# Single mutations in a minibinder against RimM

The starting design is a 64-residue minibinder that lays three strands and a helix against the bacterial 16S rRNA processing protein RimM. Structures and outcomes alike are computed, so each comparison rests on a prediction rather than a measurement.

Target sequence: MVKGLTVKRPVLVKVKVTEDFKKNMAQEIQDAIKKLDSELQQLEFQAKRMIAELEKKNPTGITAAKQHCDNEKQKRIKAKYNLTEQLKNISKVAIGSEVIQGSIESVTDIRVGDDWNDIMGMEIVVCDNKIIDIRRKKNRSHE

Starting sequence: GLTATFWVFVVDGKYIFFNRIRDNDTGDISFYFKEADESAKDDDELAAALAENKEEYLRAVLAQ

Folding the sequences together gives this model.
Amino acid sequence: MVKGLTVKRPVLVKVKVTEDFKKNMAQEIQDAIKKLDSELQQLEFQAKRMIAELEKKNPTGITAAKQHCDNEKQKRIKAKYNLTEQLKNISKVAIGSEVIQGSIESVTDIRVGDDWNDIMGMEIVVCDNKIIDIRRKKNRSHE
Amino acid sequence: GLTATFWVFVVDGKYIFFNRIRDNDTGDISFYFKEADESAKDDDELAAALAENKEEYLRAVLAQ
């Protein structure tokens, strides 16, 4: 008699997109942009103070200080541009769509005769932080 | 520590990895994105690509 095997199998994790999901994520992105704007203001103020001090004490250090400040500013400007693009992308995501978040592992017993697609085709759907469905993966064609 | 959440969104026919990182000490939230490899063909392949993206990102962050 062939005994069963205990195996680990993947379980796909999907998130159902709601209006609240999109709204909350957009708000977090906007807050991150506002923080970057505040950091850019602080960098400008700090640079002016540092350059003024260097003009009095060590003028040969001014070029290096300006380069450092410009590098730090460019990091924030690039990050802000990228976040603005993500805000556009979020607005285009369809409410009710299911997006992939990853996979988790489940332990299961397998036996001769089991349907392979049942074993390997499990998924969960999370909506607003609640599991709303645990199901077999549907046909690969989109529903 | 950090809390990372990742998604694959479909936008204009393209797959985009969306990475949300929360600094648990400060509450600061940052986001990063990357367009997924278009060779992915089904949900399992996309999940595997996302796992690879997560691993690459976390490796880079932990090497800090």
């Amino acid at each position: 008699m062939v005994k069963g095997l205990t195996v680990k199998r993947p379980v796909l994790v999907k998130v159902k997109v709601t209006e609240d999901f999109k709204k909350n994520m957009a708000q977090e992105i906007q807050d991150a942009i506002k923080k970057l704007d505040s950091e850019l203001q602080q960098l400008e103020f700090q640079a002016k103070r540092m350059i003024a001090e260097l003009e009095k004490k060590n003028p040969t250090g001014i070029t290096a200080a300006k380069q450092h400040c410009d590098n730090e500013k460019q990091k924030r400007i690039k990050a802000k541009y990228n976040l603005t693009e993500q805000l556009k992308n979020i607005s285009k995501v369809a409410i009710g769509s299911e997006v992939i978040q990853g996979s988790i592992e489940s332990v299961t017993d397998i036996r001769v005769g089991d349907d392979w697609n049942d074993i390997m085709g499990m998924e969960i759907v999370v909506c607003d932080n609640k599991i709303i469905d645990i199901r077999r993966k549907k046909n690969r064609s989109h529903e | 520590g950090l809390t990372a959440t990742f998604w694959v969104f479909v936008v204009d026919g393209k797959y985009i990895f969306f990475n949300r990182i929360r600094d648990n000490d400060t509450g600061d939230i940052s986001f990063y994105f990357k367009e997924a490899d278009e060779s992915a063909k089904d949900d399992d392949e996309l999940a595997a690509a996302l796992a690879e993206n997560k691993e690459e990102y976390l490796r880079a962050v932990l090497a800090q």

The binder's first strand pairs with a RimM strand through a backbone hydrogen bond from Val8 to target Ile100. On either side, binder Trp7 and Phe9 cover a hydrophobic patch around target Phe21 and Met25. Phe18, Phe31 and Phe33, on the binder's second and third strands, rest against the target's helices, while Leu46 and Leu50 of the binder's helix meet target Ile100. Salt bridges join binder Asp12, Arg20, Asp28, Asp43 and Asp44 to target Lys92, Glu28, Lys35, Lys14 and Lys137, respectively.

Each variant adds one binder mutation to the incumbent, the best design so far, and is compared with it. Only a mutation that improves on the incumbent is carried forward.

(1) Mutating isoleucine 16 to histidine, in the second strand, leaves the design about as likely to bind, by the model. Isoleucine grazes target Gln86 and Asn89, and histidine only Asn89. Binder Thr5 and Trp7 gain interactions with target Gln101, while binder Asp43 leaves target Leu12, with no net benefit.

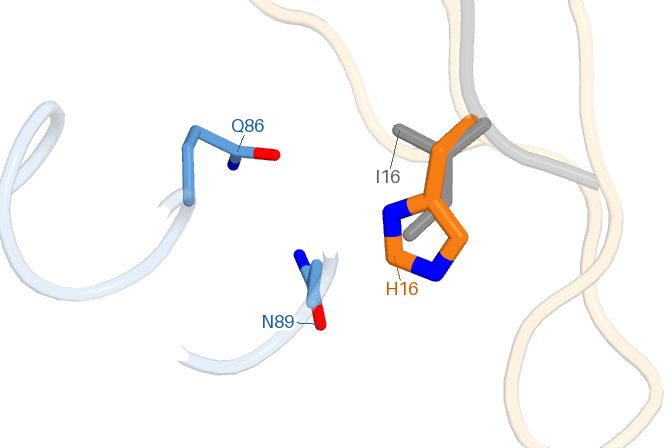
Isoleucine 16 (gray) to histidine (orange), with target Gln86 and Asn89 in blue. Dashes in these pictures mark polar contacts in a single prediction; the description keeps to bonds found in a majority of the models.

(2) Valine 11 to isoleucine, in the first strand, makes no appreciable difference to predicted binding. The extra carbon reaches target Val93 while contact with Asn89 and Lys92 persists, but this small hydrophobic addition appears to count for little.

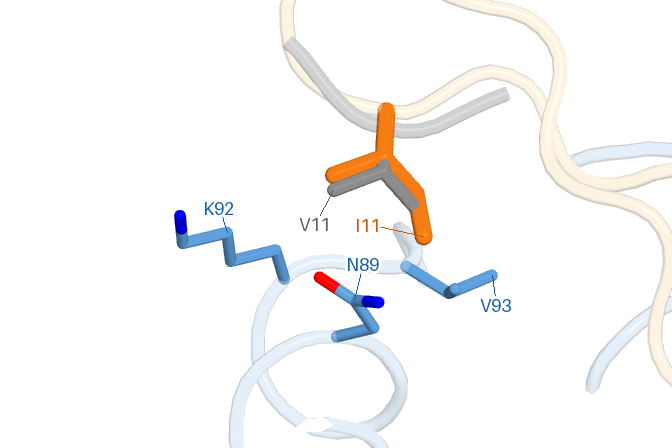
Valine 11 to isoleucine, with target Asn89, Lys92 and Val93.

(3) With valine 8 changed to leucine, the modelled likelihood of binding holds steady. The side chain no longer rests on target Ile100, but the backbone hydrogen bond survives, suggesting that strand pairing matters more here than side-chain fit.

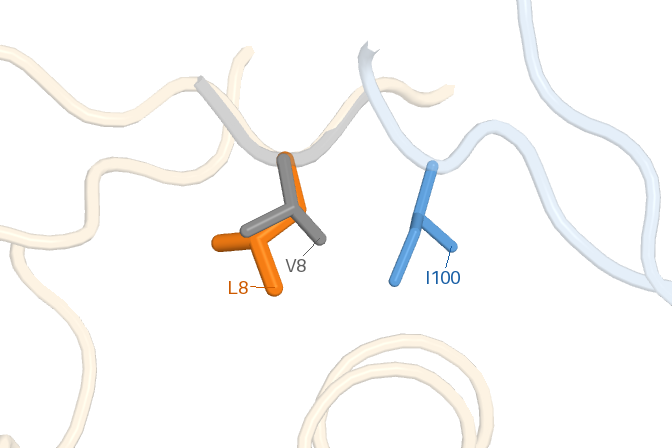
Valine 8 to leucine, with target Ile100.

(4) Aspartate 43 to tyrosine, in the helix, makes the design less likely to bind, by the model. Aspartate touches target Leu12 and Ile100 and forms a salt bridge with Lys14, although it lies near the like-charged Glu123. Tyrosine stays against Ile100 and hydrogen bonds to its backbone, but gives up Leu12 and the salt bridge. Binder Leu46 and Leu50 also come away from Ile100, so both the lost charge and a shifted helix may contribute.

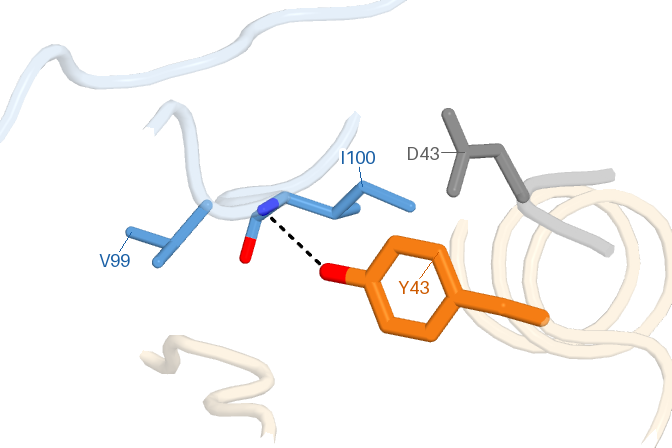
Aspartate 43 to tyrosine, with the old binder laid onto the new pose and target Val99 and Ile100 drawn.

(5) Changing aspartate 42 to threonine has little effect on the prediction. This loop residue only brushes target Arg140, and threonine makes no lasting contact, so the charge seems dispensable.

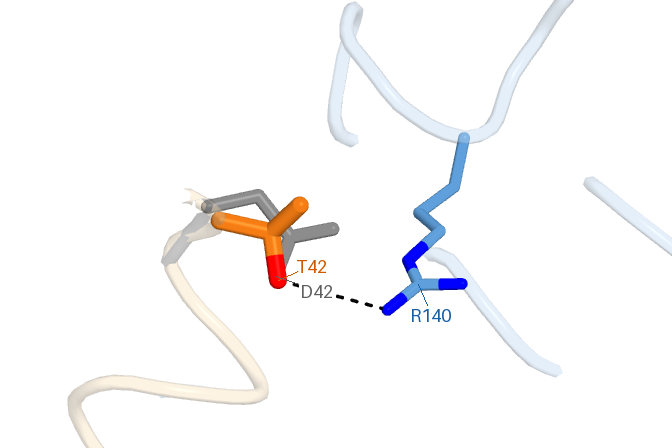
Aspartate 42 to threonine, with target Arg140.

(6) Isoleucine 29 to tyrosine, in the binder's third strand, is predicted to bind about as readily as the incumbent. Either side chain lies against target Glu28, and a new contact between binder Phe31 and target Ala32 brings no evident advantage.

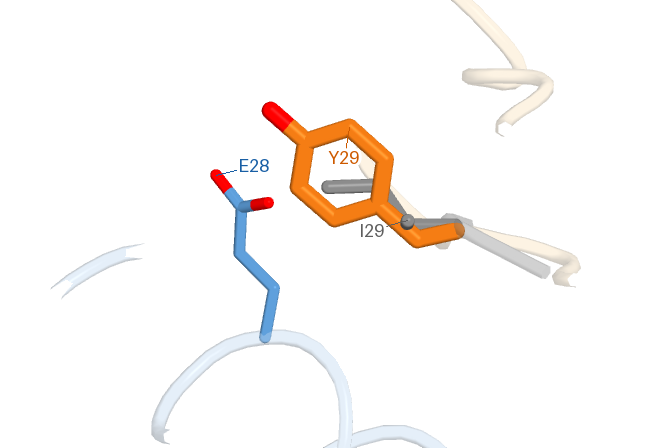
Binder isoleucine 29 to tyrosine, with target Glu28.

(7) Tyrosine 57 to valine, in the helix, is more likely to bind, by the model, and becomes the incumbent. Neither residue has a persistent contact with RimM, although binder Trp7 now reaches target Val99. The effect may be indirect, through how the helix sits against the binder's own sheet, but the contacts do not establish a cause.

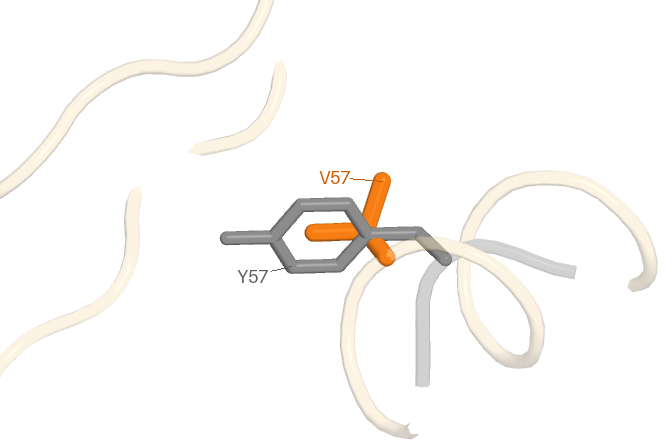
Tyrosine 57 to valine, with no target residue near enough to draw.

(8) Isoleucine 16 to asparagine makes binding far less likely in the model. Asparagine keeps only a glancing contact with target Asn89. The shifts elsewhere repeat those seen with histidine, and binder Trp7 also loses target Val99. These modest changes do not explain so large a drop. Since histidine is tolerated in the earlier background, polarity alone is an unlikely cause; asparagine, small and poorly suited to strands, may support the sheet less well.

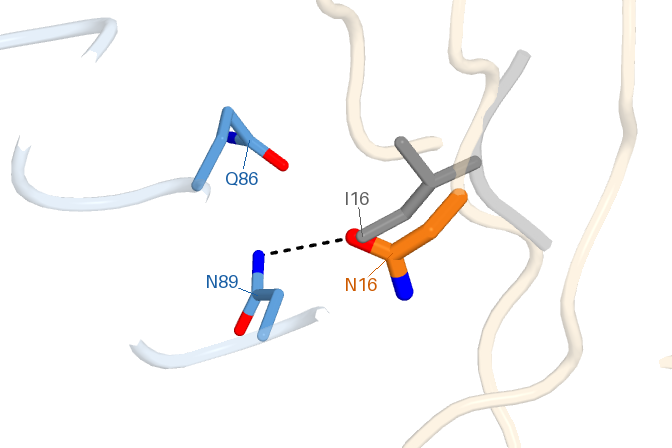
Isoleucine 16 to asparagine, with target Gln86 and Asn89.

(9) Phenylalanine 33 to glutamine, in the third strand, raises the predicted likelihood of binding and is carried forward. In the previous incumbent the ring lies against target Leu83 and Gln86. Glutamine keeps Gln86 and hydrogen bonds to target Asn89. Binder Phe31 also gains a backbone hydrogen bond to Gln86, and binder Asp12 settles against target Lys92. This largely polar stretch of target helix may be easier to approach without a bulky aromatic ring.

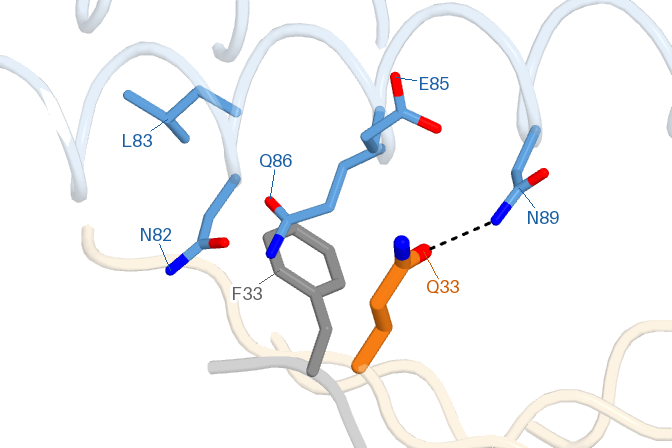
Phenylalanine 33 to glutamine, with target Asn82, Leu83, Glu85, Gln86 and Asn89.

(10) When aspartate 43 is mutated to threonine, the model finds the design less likely to bind. Threonine retains target Leu12 but loses Ile100 and the salt bridge to Lys14. Binder Trp7, Asp12 and Leu50 also lose packing against target Val15, Lys92 and Gln101, respectively. A large and a small neutral replacement both fare worse, which suggests that pairing with Lys14 outweighs any repulsion from target Glu123.

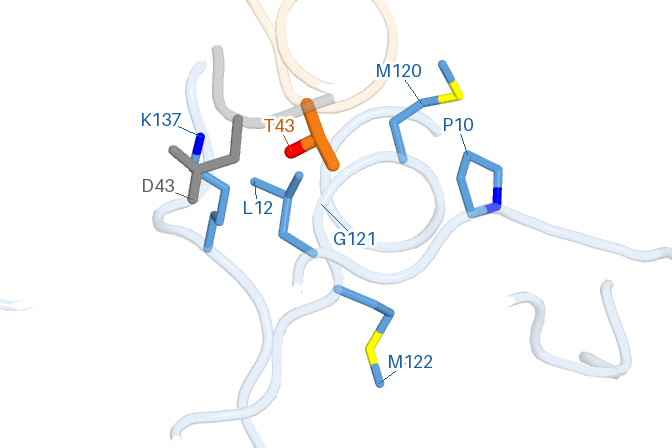
Aspartate 43 to threonine, with the old binder laid onto the new pose and target Pro10, Leu12, Met120, Gly121, Met122 and Lys137 drawn.

(11) Phenylalanine 6 to serine, in the first strand, gives a design more likely to bind, by the model, and it takes over as incumbent. Both residues only skim target Ile100 and Gln101, and no other contact changes, so the interface offers no direct explanation.

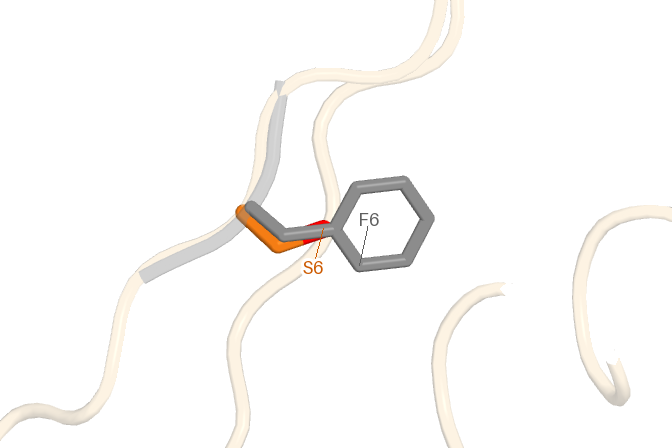
Phenylalanine 6 to serine, with no target residue close enough to show.

(12) Serine 6 to alanine leaves the prediction essentially level. The faint contacts with target Ile100 and Gln101 remain. The hydroxyl therefore seems unnecessary, and the preceding gain probably comes from removing the large ring.

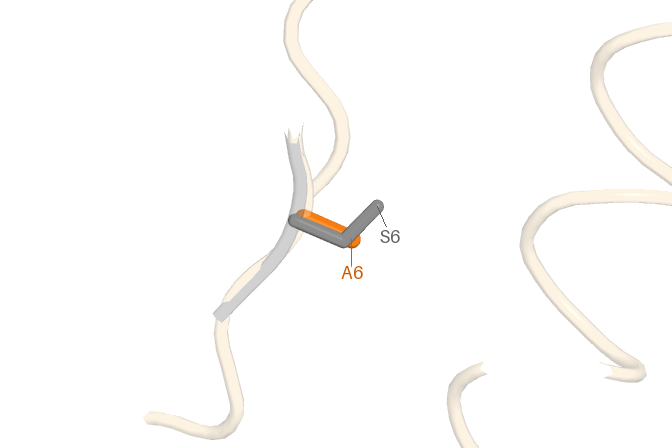
Serine 6 to alanine, with no target residue within drawing range.

(13) Binder isoleucine 29 to methionine is neither more nor less likely to bind, by the model. In this background both side chains sit at the fringe of target Glu28 and Ala32. Binder Phe31 gains target Ala32 as binder Phe9 loses target Met25. Taken with the tyrosine variant, this points to a permissive edge position.

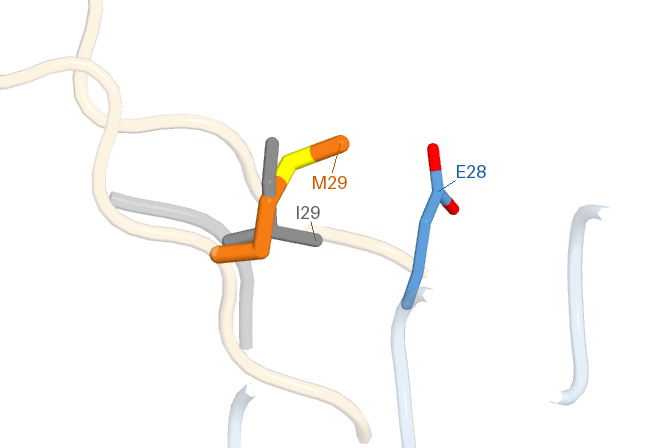
Binder isoleucine 29 to methionine, with target Glu28.

(14) Mutating glutamate 55 to arginine, in the helix, scarcely moves the computed outcome. Neither residue holds a contact with RimM, which is consistent with the tolerance of a full charge reversal.

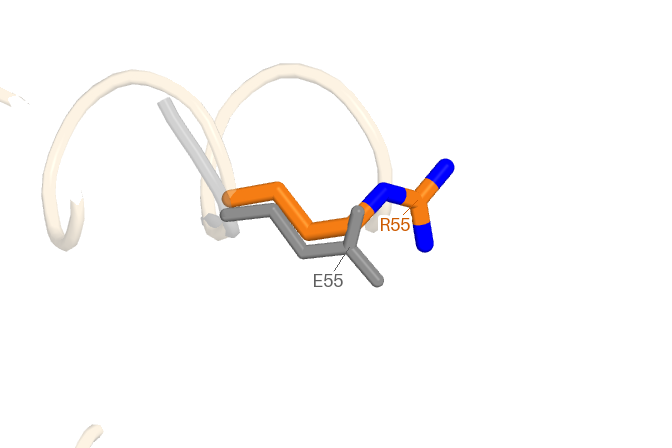
Glutamate 55 to arginine, with no target residue near enough to draw.

(15) Glutamine 33 to alanine is about as likely to bind as the incumbent, by the model. Alanine hardly reaches target Gln86 and Asn89. The hydrogen bond to Asn89 disappears, as does the one from binder Phe31 to Gln86, and binder Phe18 parts from target Ile90. Because these losses cost so little, glutamine's advantage over phenylalanine probably owes more to the absent ring than to hydrogen bonding.

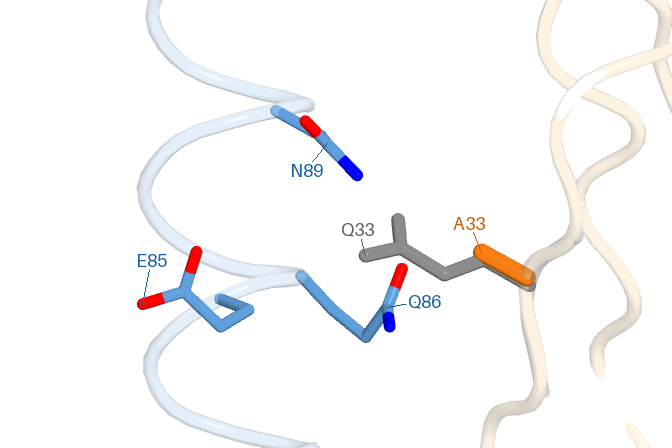
Glutamine 33 to alanine, with target Glu85, Gln86 and Asn89.

(16) With valine 10 changed to arginine, in the first strand, predicted binding stays much the same. Valine lightly touches target Lys92 and Val93, and arginine only Lys92. The position is probably too peripheral for the added positive charge to matter.

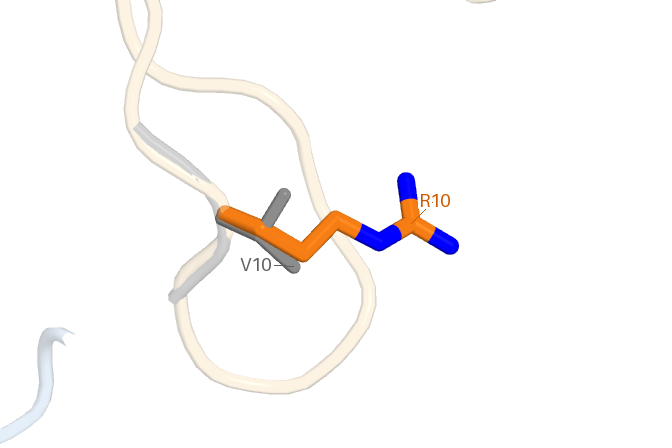
Valine 10 to arginine, with no target residue close enough to show.

(17) Aspartate 12 to glutamine, in the loop after the first strand, is a neutral change in the model. Glutamine still lies along target Lys92 but forms no salt bridge. This ion pair seems to add little, perhaps because water screens it.

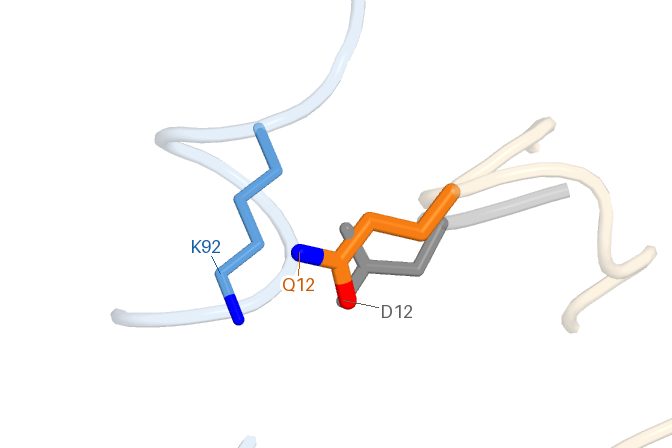
Aspartate 12 to glutamine, with target Lys92.

The best design overall is variant 11, which combines tyrosine 57 to valine, phenylalanine 33 to glutamine and phenylalanine 6 to serine. By the model it is far more likely to bind than the starting design, and its interface is predicted with confidence.

Final sequence: GLTATSWVFVVDGKYIFFNRIRDNDTGDISFYQKEADESAKDDDELAAALAENKEEVLRAVLAQ

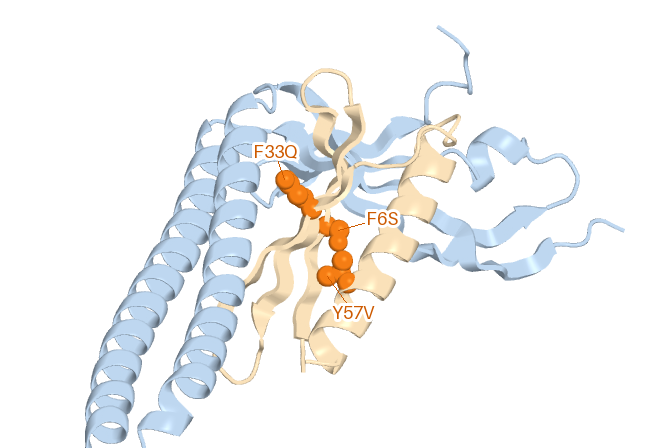
The final complex, with RimM in pale blue, the binder in pale orange and the side chains that differ from the start as orange spheres.

The predictions favor a binder that pairs its backbone at position 8 with target Ile100 and covers the neighboring hydrophobic surface with aromatic side chains. Binder Trp7, Phe9 and Phe18 together cover target Val15, Phe21, Met25, Ile90, Val93 and Val99. Binder Phe31 meets target Ile29 and Leu83, and binder Leu46 and Leu50 close over target Ile100. These aromatic and leucine positions are not varied, so their importance is inferred from the structures, as is that of the salt bridges from binder Arg20, Asp28 and Asp44.

Among the binder charges tested, the predictions favor keeping Asp43 opposite target Lys14, whereas those at positions 12, 42 and 55 appear replaceable. They also favor a small residue at 6, glutamine or alanine at 33, and valine at 57, and they tolerate the substitutions tried at 8, 10, 11 and 29. They weigh against restoring the aromatic rings at 6, 33 and 57, against tyrosine or threonine at 43, and most strongly against asparagine at 16, where isoleucine or histidine is accepted.